# Reading a nanobody interface, swap by swap: the DUF6017 domain

The target is a DUF6017 domain-containing protein from Bacillota, a family whose name marks it as a domain of unknown function. The binder is a nanobody, a single antibody domain that reaches its target mainly through three loops, CDR1, CDR2 and CDR3. Both are numbered sequentially along the chains shown, so the positions do not follow an antibody numbering scheme.

Target sequence: MAQESEDDKIRCDEMEQYSILEETVKQNIDYDVLLQSYPNEVQLVQGIYELIVETVAYTGKKLVIASNELPTEFVKNRFMKLNFMHIQYVISSMKKNTTEIKNIKKYLLAALYNAPATMQGYYQAAVNHDMQDW

Starting nanobody: EVQLAESGGGLVEPGGSLRLSCAASGRNFYIYPAGWGRQAPGKQRELVATIIDPSLIFYVDSVKGRFTISRDNAKNTVYLQMNSLKPEDTAVYYCNALLVDSDGNTLFSWGQGTQVTVSS

Computed backbone of the complex, before any changes:
């Protein structure tokens, strides 16, 4: 009687979970619309998507973001909330950056991690300021 | 010179509905995050609804359950669905958005406004 190995079953379950994460991230960031929005930068859009999937699929205990060691589940939860607007903001911020980028992967991880709070703060500060100028 | 443009305003009876749209005048700008404000005659402009991301939406108490803000990424357009309209909703409605162009320039802008009148 053949006995199925536990390692083979674990690898199969992990591949199914990885595929689910791939589809979930595509939906979260509206990946097809991003590709349409950046037809001359398909490799950049694809690279960001793959980095997000790699991050949310990571199984270690800690991740390093912007030189800070963070719990993996915290980073994964934050990256699972990334959406179309966060990706656009990161792309635009990277294009505006005049500083030499020595490690593009490290740069993108930090930018993606920080984008939701940065955009929220900028928007709210701008609204508050302009409401006073009316 | 980029401007946000509102459409969909008009005259409607109490209990009626309107859908406002907001789009940028240039194709090089993205509208995100965004919101809607309104200004009634003789009053200060108030923020009515904001959509910072799909999970972070705010409404002023007077419109909760009646108004819905949404965004269509493919059309680069923000909407305000206004149901169960009341006379006190009469105002000029202005959209606002953080605009980011393909060169990374970021600016915040308000639209020109669209009149909504709720009257018998």
């Amino acid at each position: 009687m053949a006995q199925e190995s536990e390692d083979d079953k674990i690898r199969c379950d992990e591949m199914e979970q990885y595929s689910i994460l791939e589809e979930t991230v595509k939906q979260n960031i509206d990946y097809d619309v991003l590709l349409q929005s950046y037809p001359n930068e398909v490799q950049l859009v694809q690279g960001i998507y793959e980095l997000i999937v790699e991050t949310v699929a990571y199984t270690g205990k800690k991740l390093v973001i912007a030189s800070n060691e963070l719990p993996t589940e915290f980073v994964k939860n934050r990256f699972m909330k990334l959406n179309f607007m966060h990706i656009q903001y990161v792309i635009s911020s990277m294009k505006k950056n005049t500083t030499e980028i020595k490690n593009i992967k490290k740069y993108l991880l930090a930018a993606l991690y920080n984008a939701p709070a940065t955009m929220q703060g900028y928007y709210q500060a701008a609204v508050n300021h302009d409401m006073q100028d009316w | 010179e980029v401007q946000l443009a509102e459409s969909g305003g008009g005259l409607v009876e109490p209990g009626g509905s309107l859908r406002l749209s907001c789009a940028a005048s240039g194709r090089n700008f993205y509208i995100y995050p965004a919101g809607w404000g309104r200004q009634a005659p003789g009053k200060q402009r108030e923020l009515v609804a904001t959509i910072i991301d799909p999970s972070l939406i705010f409404y002023v108490d007077s419109v909760k359950g009646r108004f819905t803000i949404s965004r269509d990424n493919a059309k680069n357009t923000v909407y305000l669905q206004m149901n169960s309209l009341k006379p006190e909703d009469t105002a000029v409605y202005y959209c606002n958005a953080l605009l980011v162009d393909s060169d990374g320039n970021t600016l915040f802008s308000w639209g020109q406004g669209t009149q909504v009148t709720v009257s018998s």

Everything here is computed, not measured: both the structures and the verdicts on binding come from modelled complexes.

In the starting model, the nanobody sits across a largely helical face of the target. From CDR1, Y30 hydrogen-bonds to the backbone of the target's S37, Y32 rests on M85, and P33 lies against M119 and Y123. From CDR2, I52 covers Q120, Y123 and Q124. From CDR3, N96 hydrogen-bonds to Y123, T106 meets Y122, and F108 fills a patch made by Y123, A126, V127 and D130. Framework residues join in: the binder's R45 and W110 both reach the target's W134.

Each round tries one or more swaps on the best design so far. Try to answer each question before reading on.

## Round 1: Y32D + A34E + D101S

In the computational model, does Y32D + A34E + D101S tighten or loosen the complex with the target?

Result: It is predicted to loosen the complex greatly, so the starting design stays the best so far. Y32 rested on the target's M85, A34 gave a backbone hydrogen bond to Y123, and D101 only grazed S92. The variant's pose is too uncertain to show new contacts. One likely factor is that D32 puts a negative charge where an aromatic ring met a nonpolar methionine, but the three swaps cannot be separated.

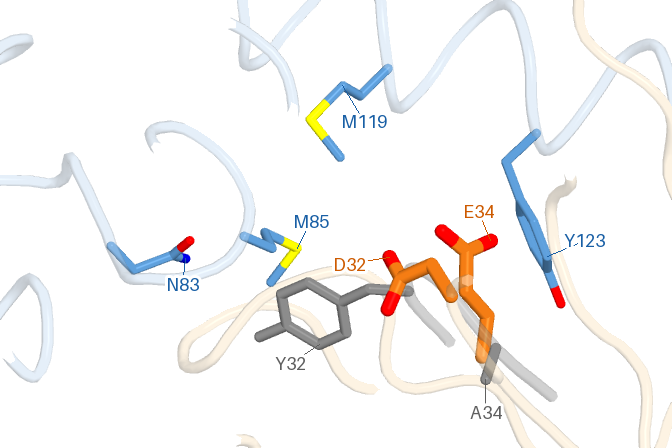
Y32D and A34E laid onto the earlier design's pose, with the old side chains gray, the new ones orange, and the target's N83, M85, M119 and Y123 blue. These views use one predicted model apiece and draw its polar contacts as dashes; the text counts only contacts that most of the models share.

## Round 2: I52M + D53V + N105W

Does I52M + D53V + N105W bind the target less or more avidly than the best design so far?

Result: Less avidly, by a plain margin in the prediction, and the starting design is kept. In CDR2, I52 packed against the target's Q120, Y123 and Q124, while D53 lay at the edge near N83, M85 and H86. In CDR3, N105 hydrogen-bonded to K96. Tryptophan cannot replace the amide of N105, so that bond is probably lost, though no reliable pose confirms it.

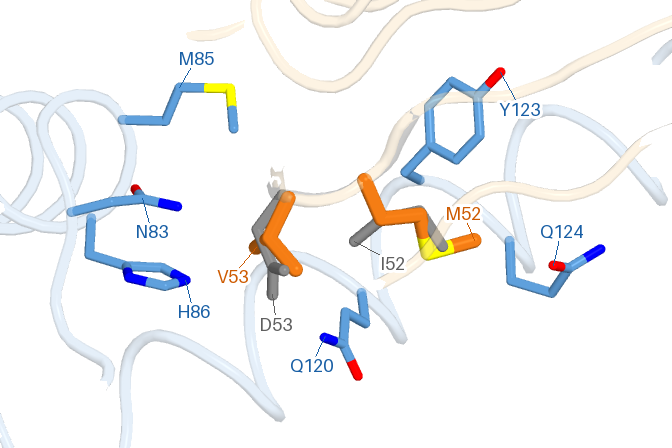
I52M and D53V near the target's N83, M85, H86, Q120, Y123 and Q124.

## Round 3: Y32P + I52R + T106V

Would the Y32P + I52R + T106V variant bind the target less well than the best design so far?

Result: Yes, plainly less well, according to the model, and the starting design still stands. Y32 covered the target's M85, I52 covered Q120, Y123 and Q124, and T106 touched Y122. A plausible cost is I52R, which places a positive charge where a greasy side chain had been. The new contacts cannot be read with confidence, and the swaps came together.

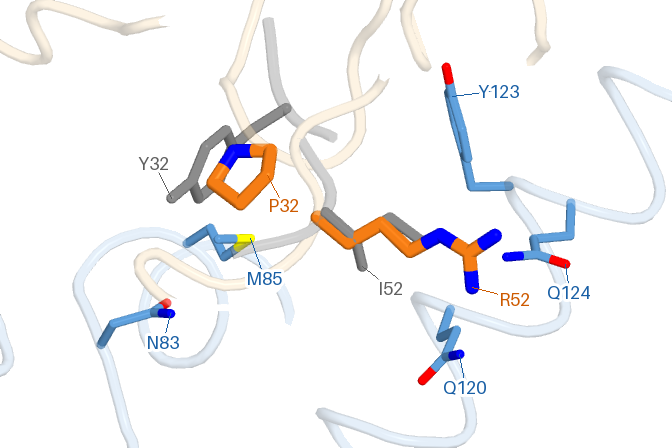
Y32P and I52R laid onto the earlier design's pose, beside the target's N83, M85, Q120, Y123 and Q124.

## Round 4: F108Y

Does F108Y strengthen or weaken the complex with the target?

Result: It is predicted to weaken it greatly, and the swap is not carried forward. F108, in CDR3, lay against the target's Y123, A126, V127 and D130. Tyrosine keeps the ring and adds only a hydroxyl, so the likely problem is a polar group in a spot suited to a nonpolar one. The model offers no dependable pose to check this, but the swap was made alone, so the loss belongs to it.

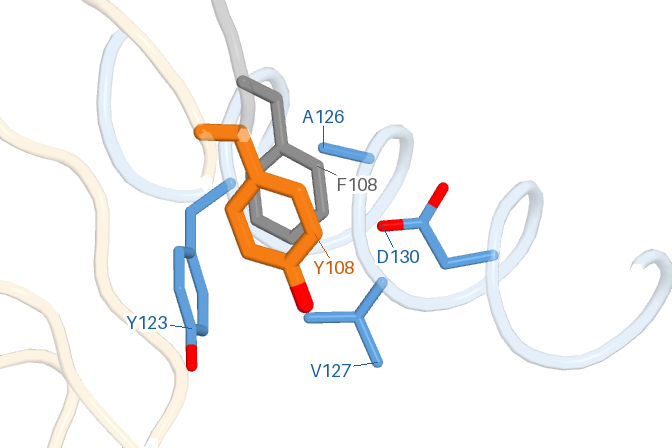
F108Y beside the target's Y123, A126, V127 and D130.

## Round 5: D53L + D103Y + L107D

In the computational model, does D53L + D103Y + L107D tighten or loosen the complex?

Result: It loosens the complex by a large predicted margin, and the starting design remains in place. None of the three original residues did much at the interface: D53 skirted the target's N83, M85 and H86, D103 just reached K96, and L107 had no steady contact. The old contacts therefore do not explain so large a drop, and the new pose is too doubtful to help.

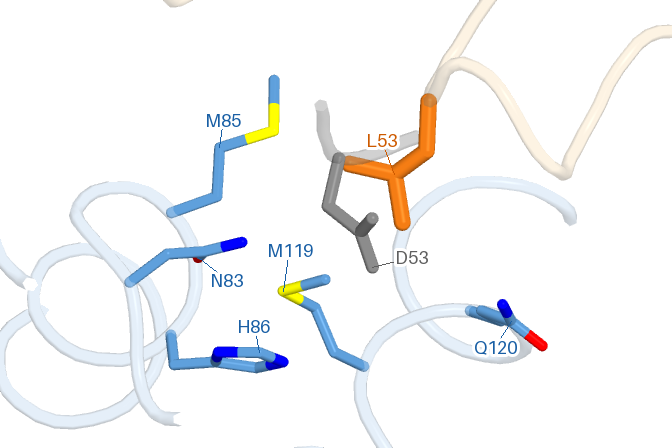
D53L near the target's N83, M85, H86, M119 and Q120.

## Round 6: A34L + D53Q + G104Q

Does A34L + D53Q + G104Q bind less or more avidly than the best design so far?

Result: Much less avidly, the model predicts, so nothing is carried forward. A34 offered a backbone hydrogen bond to the target's Y123, D53 sat at the edge of the site, and G104 lightly touched S92 and K96. All three swaps add bulk, which may crowd the interface, but without a trustworthy pose the blame cannot be assigned.

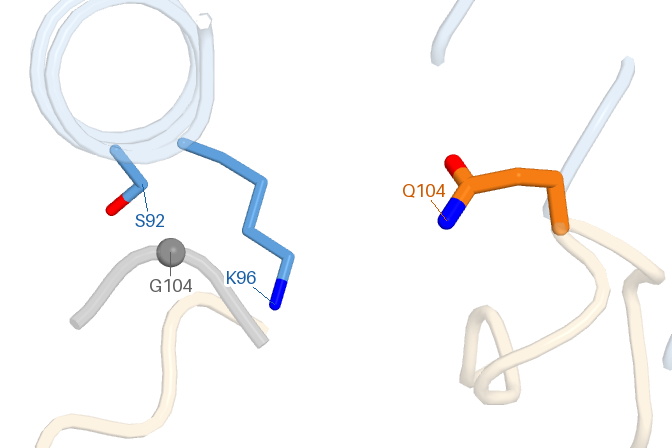
G104Q laid onto the earlier design's pose, near the target's S92 and K96.

## Round 7: P33F + G104Y + T106I

Would the P33F + G104Y + T106I variant bind the target less well than the best design so far?

Result: Yes, far less well by prediction, and the starting design holds its place. P33 packed on the target's M119 and Y123, T106 on Y122, and G104 only brushed S92 and K96. Phenylalanine is much larger than proline, so P33F may not fit the same space. This remains a guess, since the pose is unclear and three swaps were made at once.

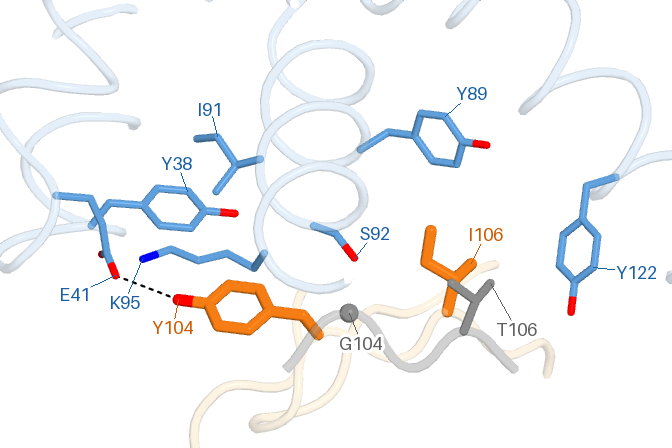
G104Y and T106I near the target's Y38, E41, Y89, I91, S92, K95 and Y122.

## Round 8: Y32L + N96H + T106W

Does Y32L + N96H + T106W strengthen or weaken the complex?

Result: It is predicted to strengthen it, and all three swaps are carried forward in a new best design. L32 keeps the target's M85 and adds Q88 and Y89. H96 retains both the hydrogen bond to Y123 and the packing on it. The largest change is at 106, where threonine touched only Y122 and tryptophan now covers Y89, S92, S93, K96 and Y122, with a hydrogen bond to S92. The broad aromatic surface probably helps, although the trio cannot be split. The gain comes despite the loss of A34's backbone hydrogen bond to Y123 and P54's packing on N83.

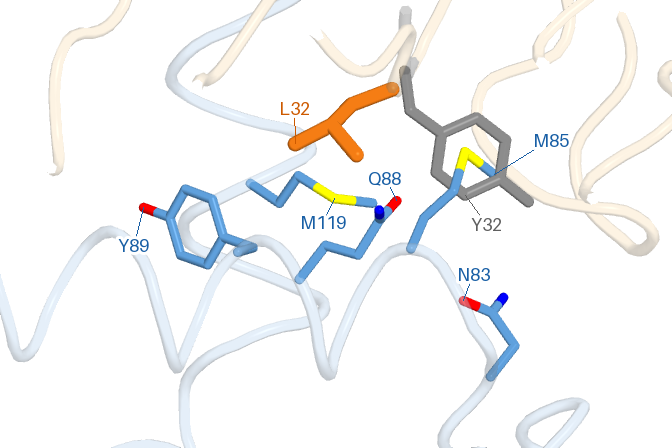
Y32L near the target's N83, M85, Q88, Y89 and M119.

## Round 9: P33G

In the computational model, does P33G tighten or loosen the complex?

Result: It loosens the complex greatly, by prediction, and P33 is kept. This CDR1 proline packed on the target's M119 and Y123. Glycine has no side chain to do so and makes the loop more flexible, a likely reason for the loss. No confident model shows where the loop goes, but this is a single swap, so the effect is its own.

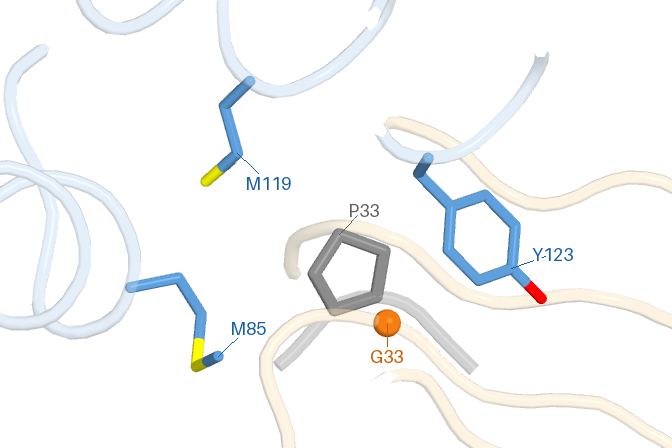
P33G beside the target's M85, M119 and Y123.

## Round 10: I31F + L32E + G35L

Does I31F + L32E + G35L bind less or more avidly than the best design so far?

Result: Much less avidly, according to the prediction, and the round 8 design stays. L32 packed on the target's M85, Q88 and Y89, while I31 and G35 made only slight contact with M85 and Y123. L32E probably hurts by setting a charge against nonpolar M85. The other two swaps may contribute, and the pose is too unsure to tell.

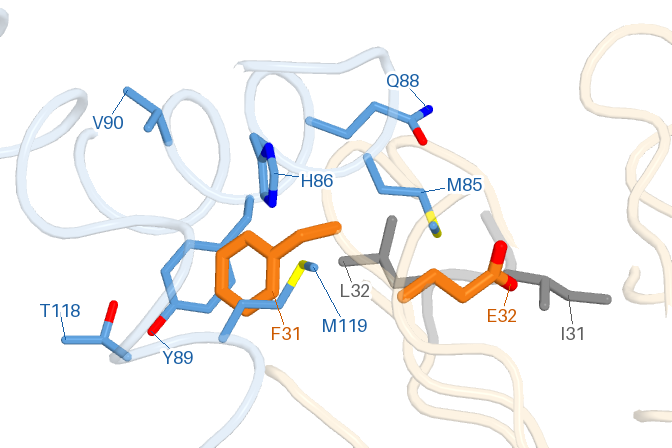
I31F and L32E laid onto the earlier design's pose, with the target's M85, H86, Q88, Y89, V90, T118 and M119.

## Round 11: L32E + N105R + W106T

Would the L32E + N105R + W106T variant bind the target less well than the best design so far?

Result: Yes, far less well in the model, so the round 8 design is unchanged. W106 had covered the target's Y89, S92, S93, K96 and Y122 and hydrogen-bonded to S92, while N105 merely grazed S92. Returning to threonine gives up a large aromatic surface, a probable part of the cost. L32E came along too, and no firm pose separates them.

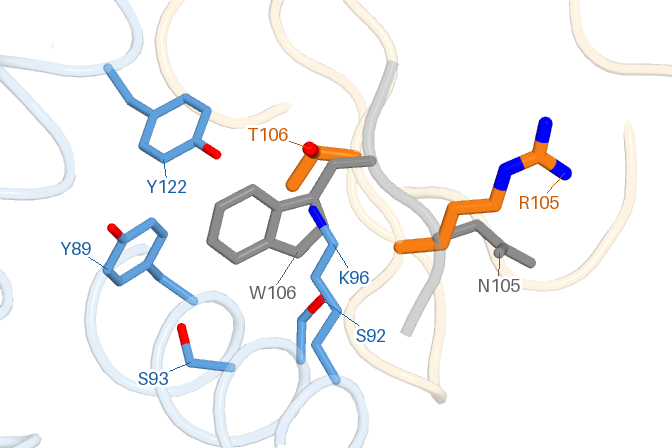
N105R and W106T laid onto the earlier design's pose, near the target's Y89, S92, S93, K96 and Y122.

## Round 12: L32P + G104Y + F108Y

Does L32P + G104Y + F108Y strengthen or weaken the complex?

Result: It is predicted to weaken it greatly, and none of the swaps is kept. Here the new contacts can be read. P32 holds the target's M85 but loses Q88 and Y89. Y108 keeps A126 and D130 but loses Y123 and V127. Y104 does gain packing on S92 and K95, yet Y30 loses its hydrogen bond to the S37 backbone and its packing on Y38 and Q88. The new contacts, including some from I31 and P54, apparently do not repay these losses.

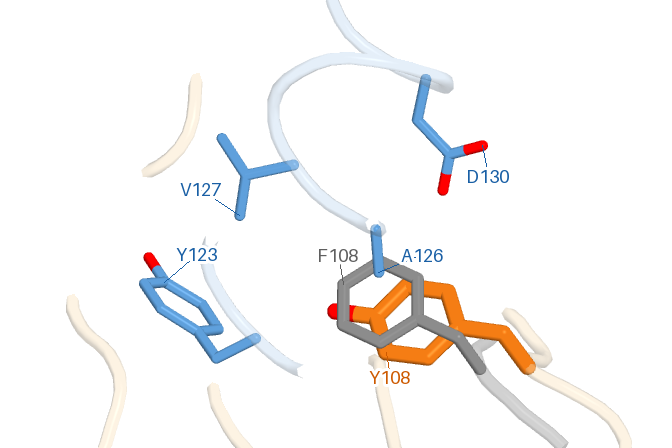
F108Y beside the target's Y123, A126, V127 and D130.

## Round 13: P33A + G104Y + F108E

In the computational model, does P33A + G104Y + F108E tighten or loosen the complex?

Result: It loosens the complex by a wide predicted margin, and the best design so far is retained. P33 packed on the target's M119 and Y123, and F108 on Y123, A126, V127 and D130. F108E likely suffers from charge repulsion, since it brings a negative charge towards D130. The pose is not reliable, and P33A or G104Y may share the blame.

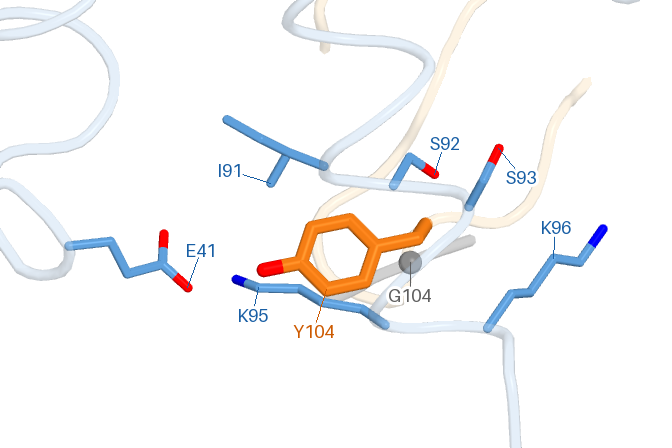
G104Y laid onto the earlier design's pose, near the target's E41, I91, S92, S93, K95 and K96.

## Round 14: D53T + L56G + G104M

Does D53T + L56G + G104M bind less or more avidly than the best design so far?

Result: Much less avidly, the model predicts, and the swaps are dropped. T53 stays at the edge as D53 did, and G56 loses a faint touch on the target's Q120. M104 gains packing on S92 and K95, and P54 regains N83, but L32 lets go of Y89 and S102 loses its backbone hydrogen bond to K95. These modest changes do not fully account for so large a drop.

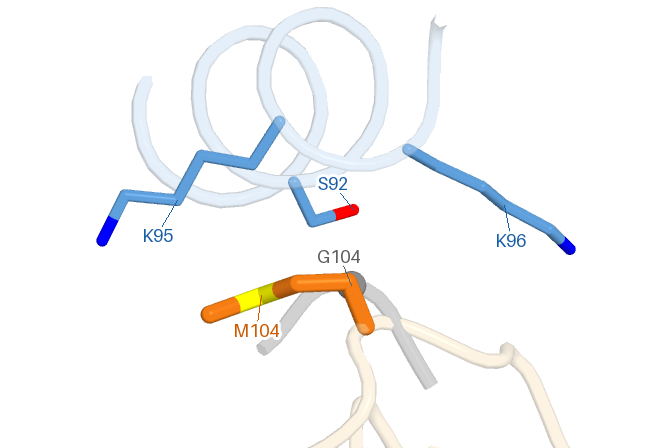
G104M near the target's S92, K95 and K96.

## Round 15: S102R

Would the S102R variant bind the target less well than the best design so far?

Result: No, about as well, by prediction, and S102 is kept. The backbone hydrogen bond from position 102 to the target's K95 survives, and the arginine side chain adds one to the backbone of S37. The extra bond brings no predicted gain, perhaps because the long, charged side chain gives up contact with water to make it.

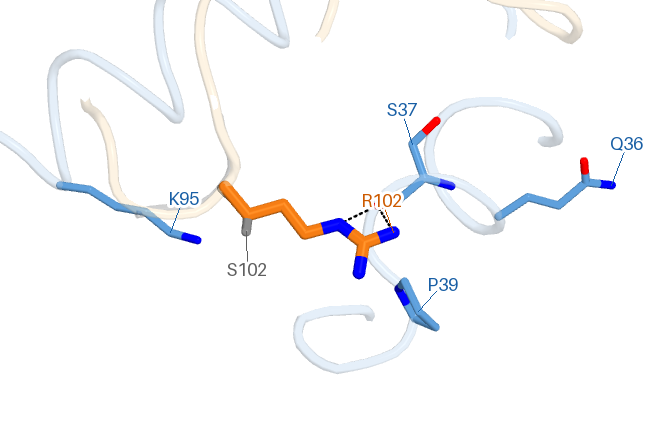
S102R near the target's Q36, S37, P39 and K95.

## Round 16: D103K

Does D103K strengthen or weaken the complex?

Result: It does neither in the model, and D103 stays. Aspartate only skimmed the target's K95, and lysine does the same. Reversing the charge might be expected to matter beside a lysine, but the contact is probably too slight for it to register.

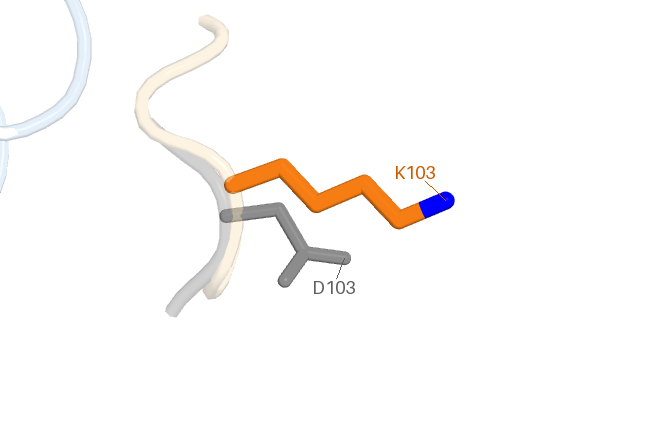
D103K, with no target residue close enough to be drawn.

## Round 17: L98F

In the computational model, does L98F tighten or loosen the complex?

Result: It tightens the complex, by prediction, and F98 is carried forward in a new best design. L98 had only glanced against the target's M119, whereas F98 packs on Y89, M119 and Y122. The larger aromatic ring likely suits this patch of aromatic and nonpolar side chains. D101 also gains a backbone hydrogen bond to S92, while W106 loses its packing on S92. As a lone swap, L98F earns the credit.

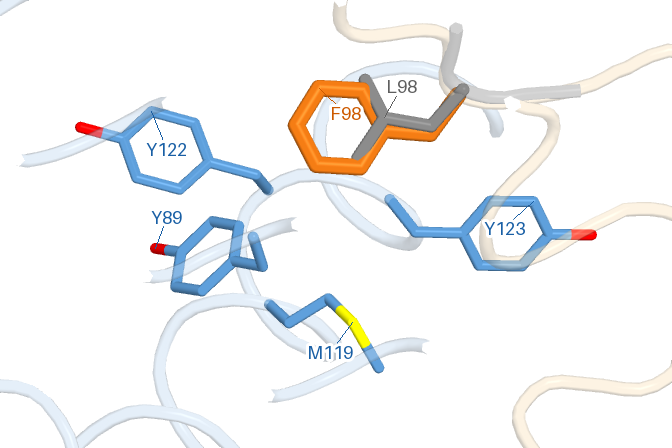
L98F near the target's Y89, M119, Y122 and Y123.

## Round 18: P33N + F98L + F108L

Does P33N + F98L + F108L bind less or more avidly than the best design so far?

Result: Far less avidly in the prediction, so the round 17 design stands. P33 packed on the target's M119 and Y123, F98 on Y89, M119 and Y122, and F108 on Y123, A126, V127 and D130. Two aromatic rings are lost at once, probably a substantial cost, but the uncertain pose leaves each swap's share unknown.

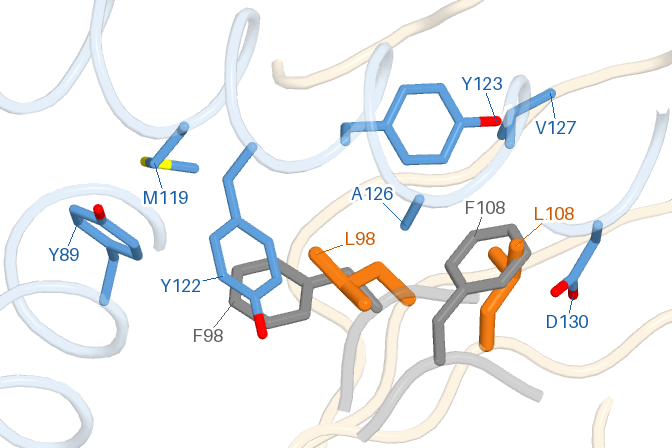
F98L and F108L near the target's Y89, M119, Y122, Y123, A126, V127 and D130.

## The final design

The overall best is the round 17 design, which carries Y32L + N96H + T106W + L98F. It is predicted to bind much better than the start, with moderate confidence in its modelled interface.

Final nanobody: EVQLAESGGGLVEPGGSLRLSCAASGRNFYILPAGWGRQAPGKQRELVATIIDPSLIFYVDSVKGRFTISRDNAKNTVYLQMNSLKPEDTAVYYCHAFLVDSDGNWLFSWGQGTQVTVSS

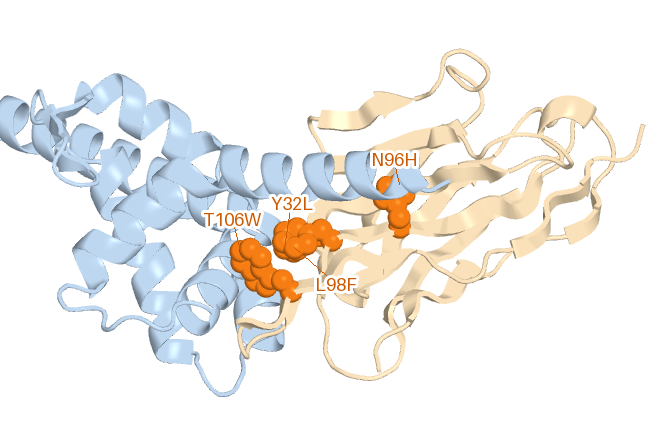
The whole final complex, with the target pale blue, the binder pale orange, and the side chains that differ from the start as orange spheres.

## What this target wants from a binder

The predictions favor aromatic side chains in CDR3. Position 108 wants phenylalanine against the target's Y123, A126, V127 and D130: tyrosine alone is costly, and leucine and glutamate appear only in losing groups. Position 98 also favors phenylalanine, on its own evidence. Tryptophan at 106 looks valuable against Y89, S93, K96 and Y122, though it was never tested alone.

In CDR1, proline at 33 should stay. Glycine alone is costly there, and phenylalanine, alanine and asparagine all sit in losing groups. Position 32 seems to want a nonpolar side chain with reach, such as leucine, over M85, Q88 and Y89. Aspartate, glutamate and proline there lost every time, always in company.

Histidine at 96 keeps the contacts of asparagine with Y123, but its own benefit is unproven. Positions 102 and 103 tolerated a single change to arginine and lysine respectively, so they offer little to gain from those swaps. Changes at 52, 53 and 104 never appeared in a winning design, which favors leaving them alone, although none was tested singly. Above all, avoid placing charge or extra polarity where the binder meets the target's nonpolar and aromatic side chains.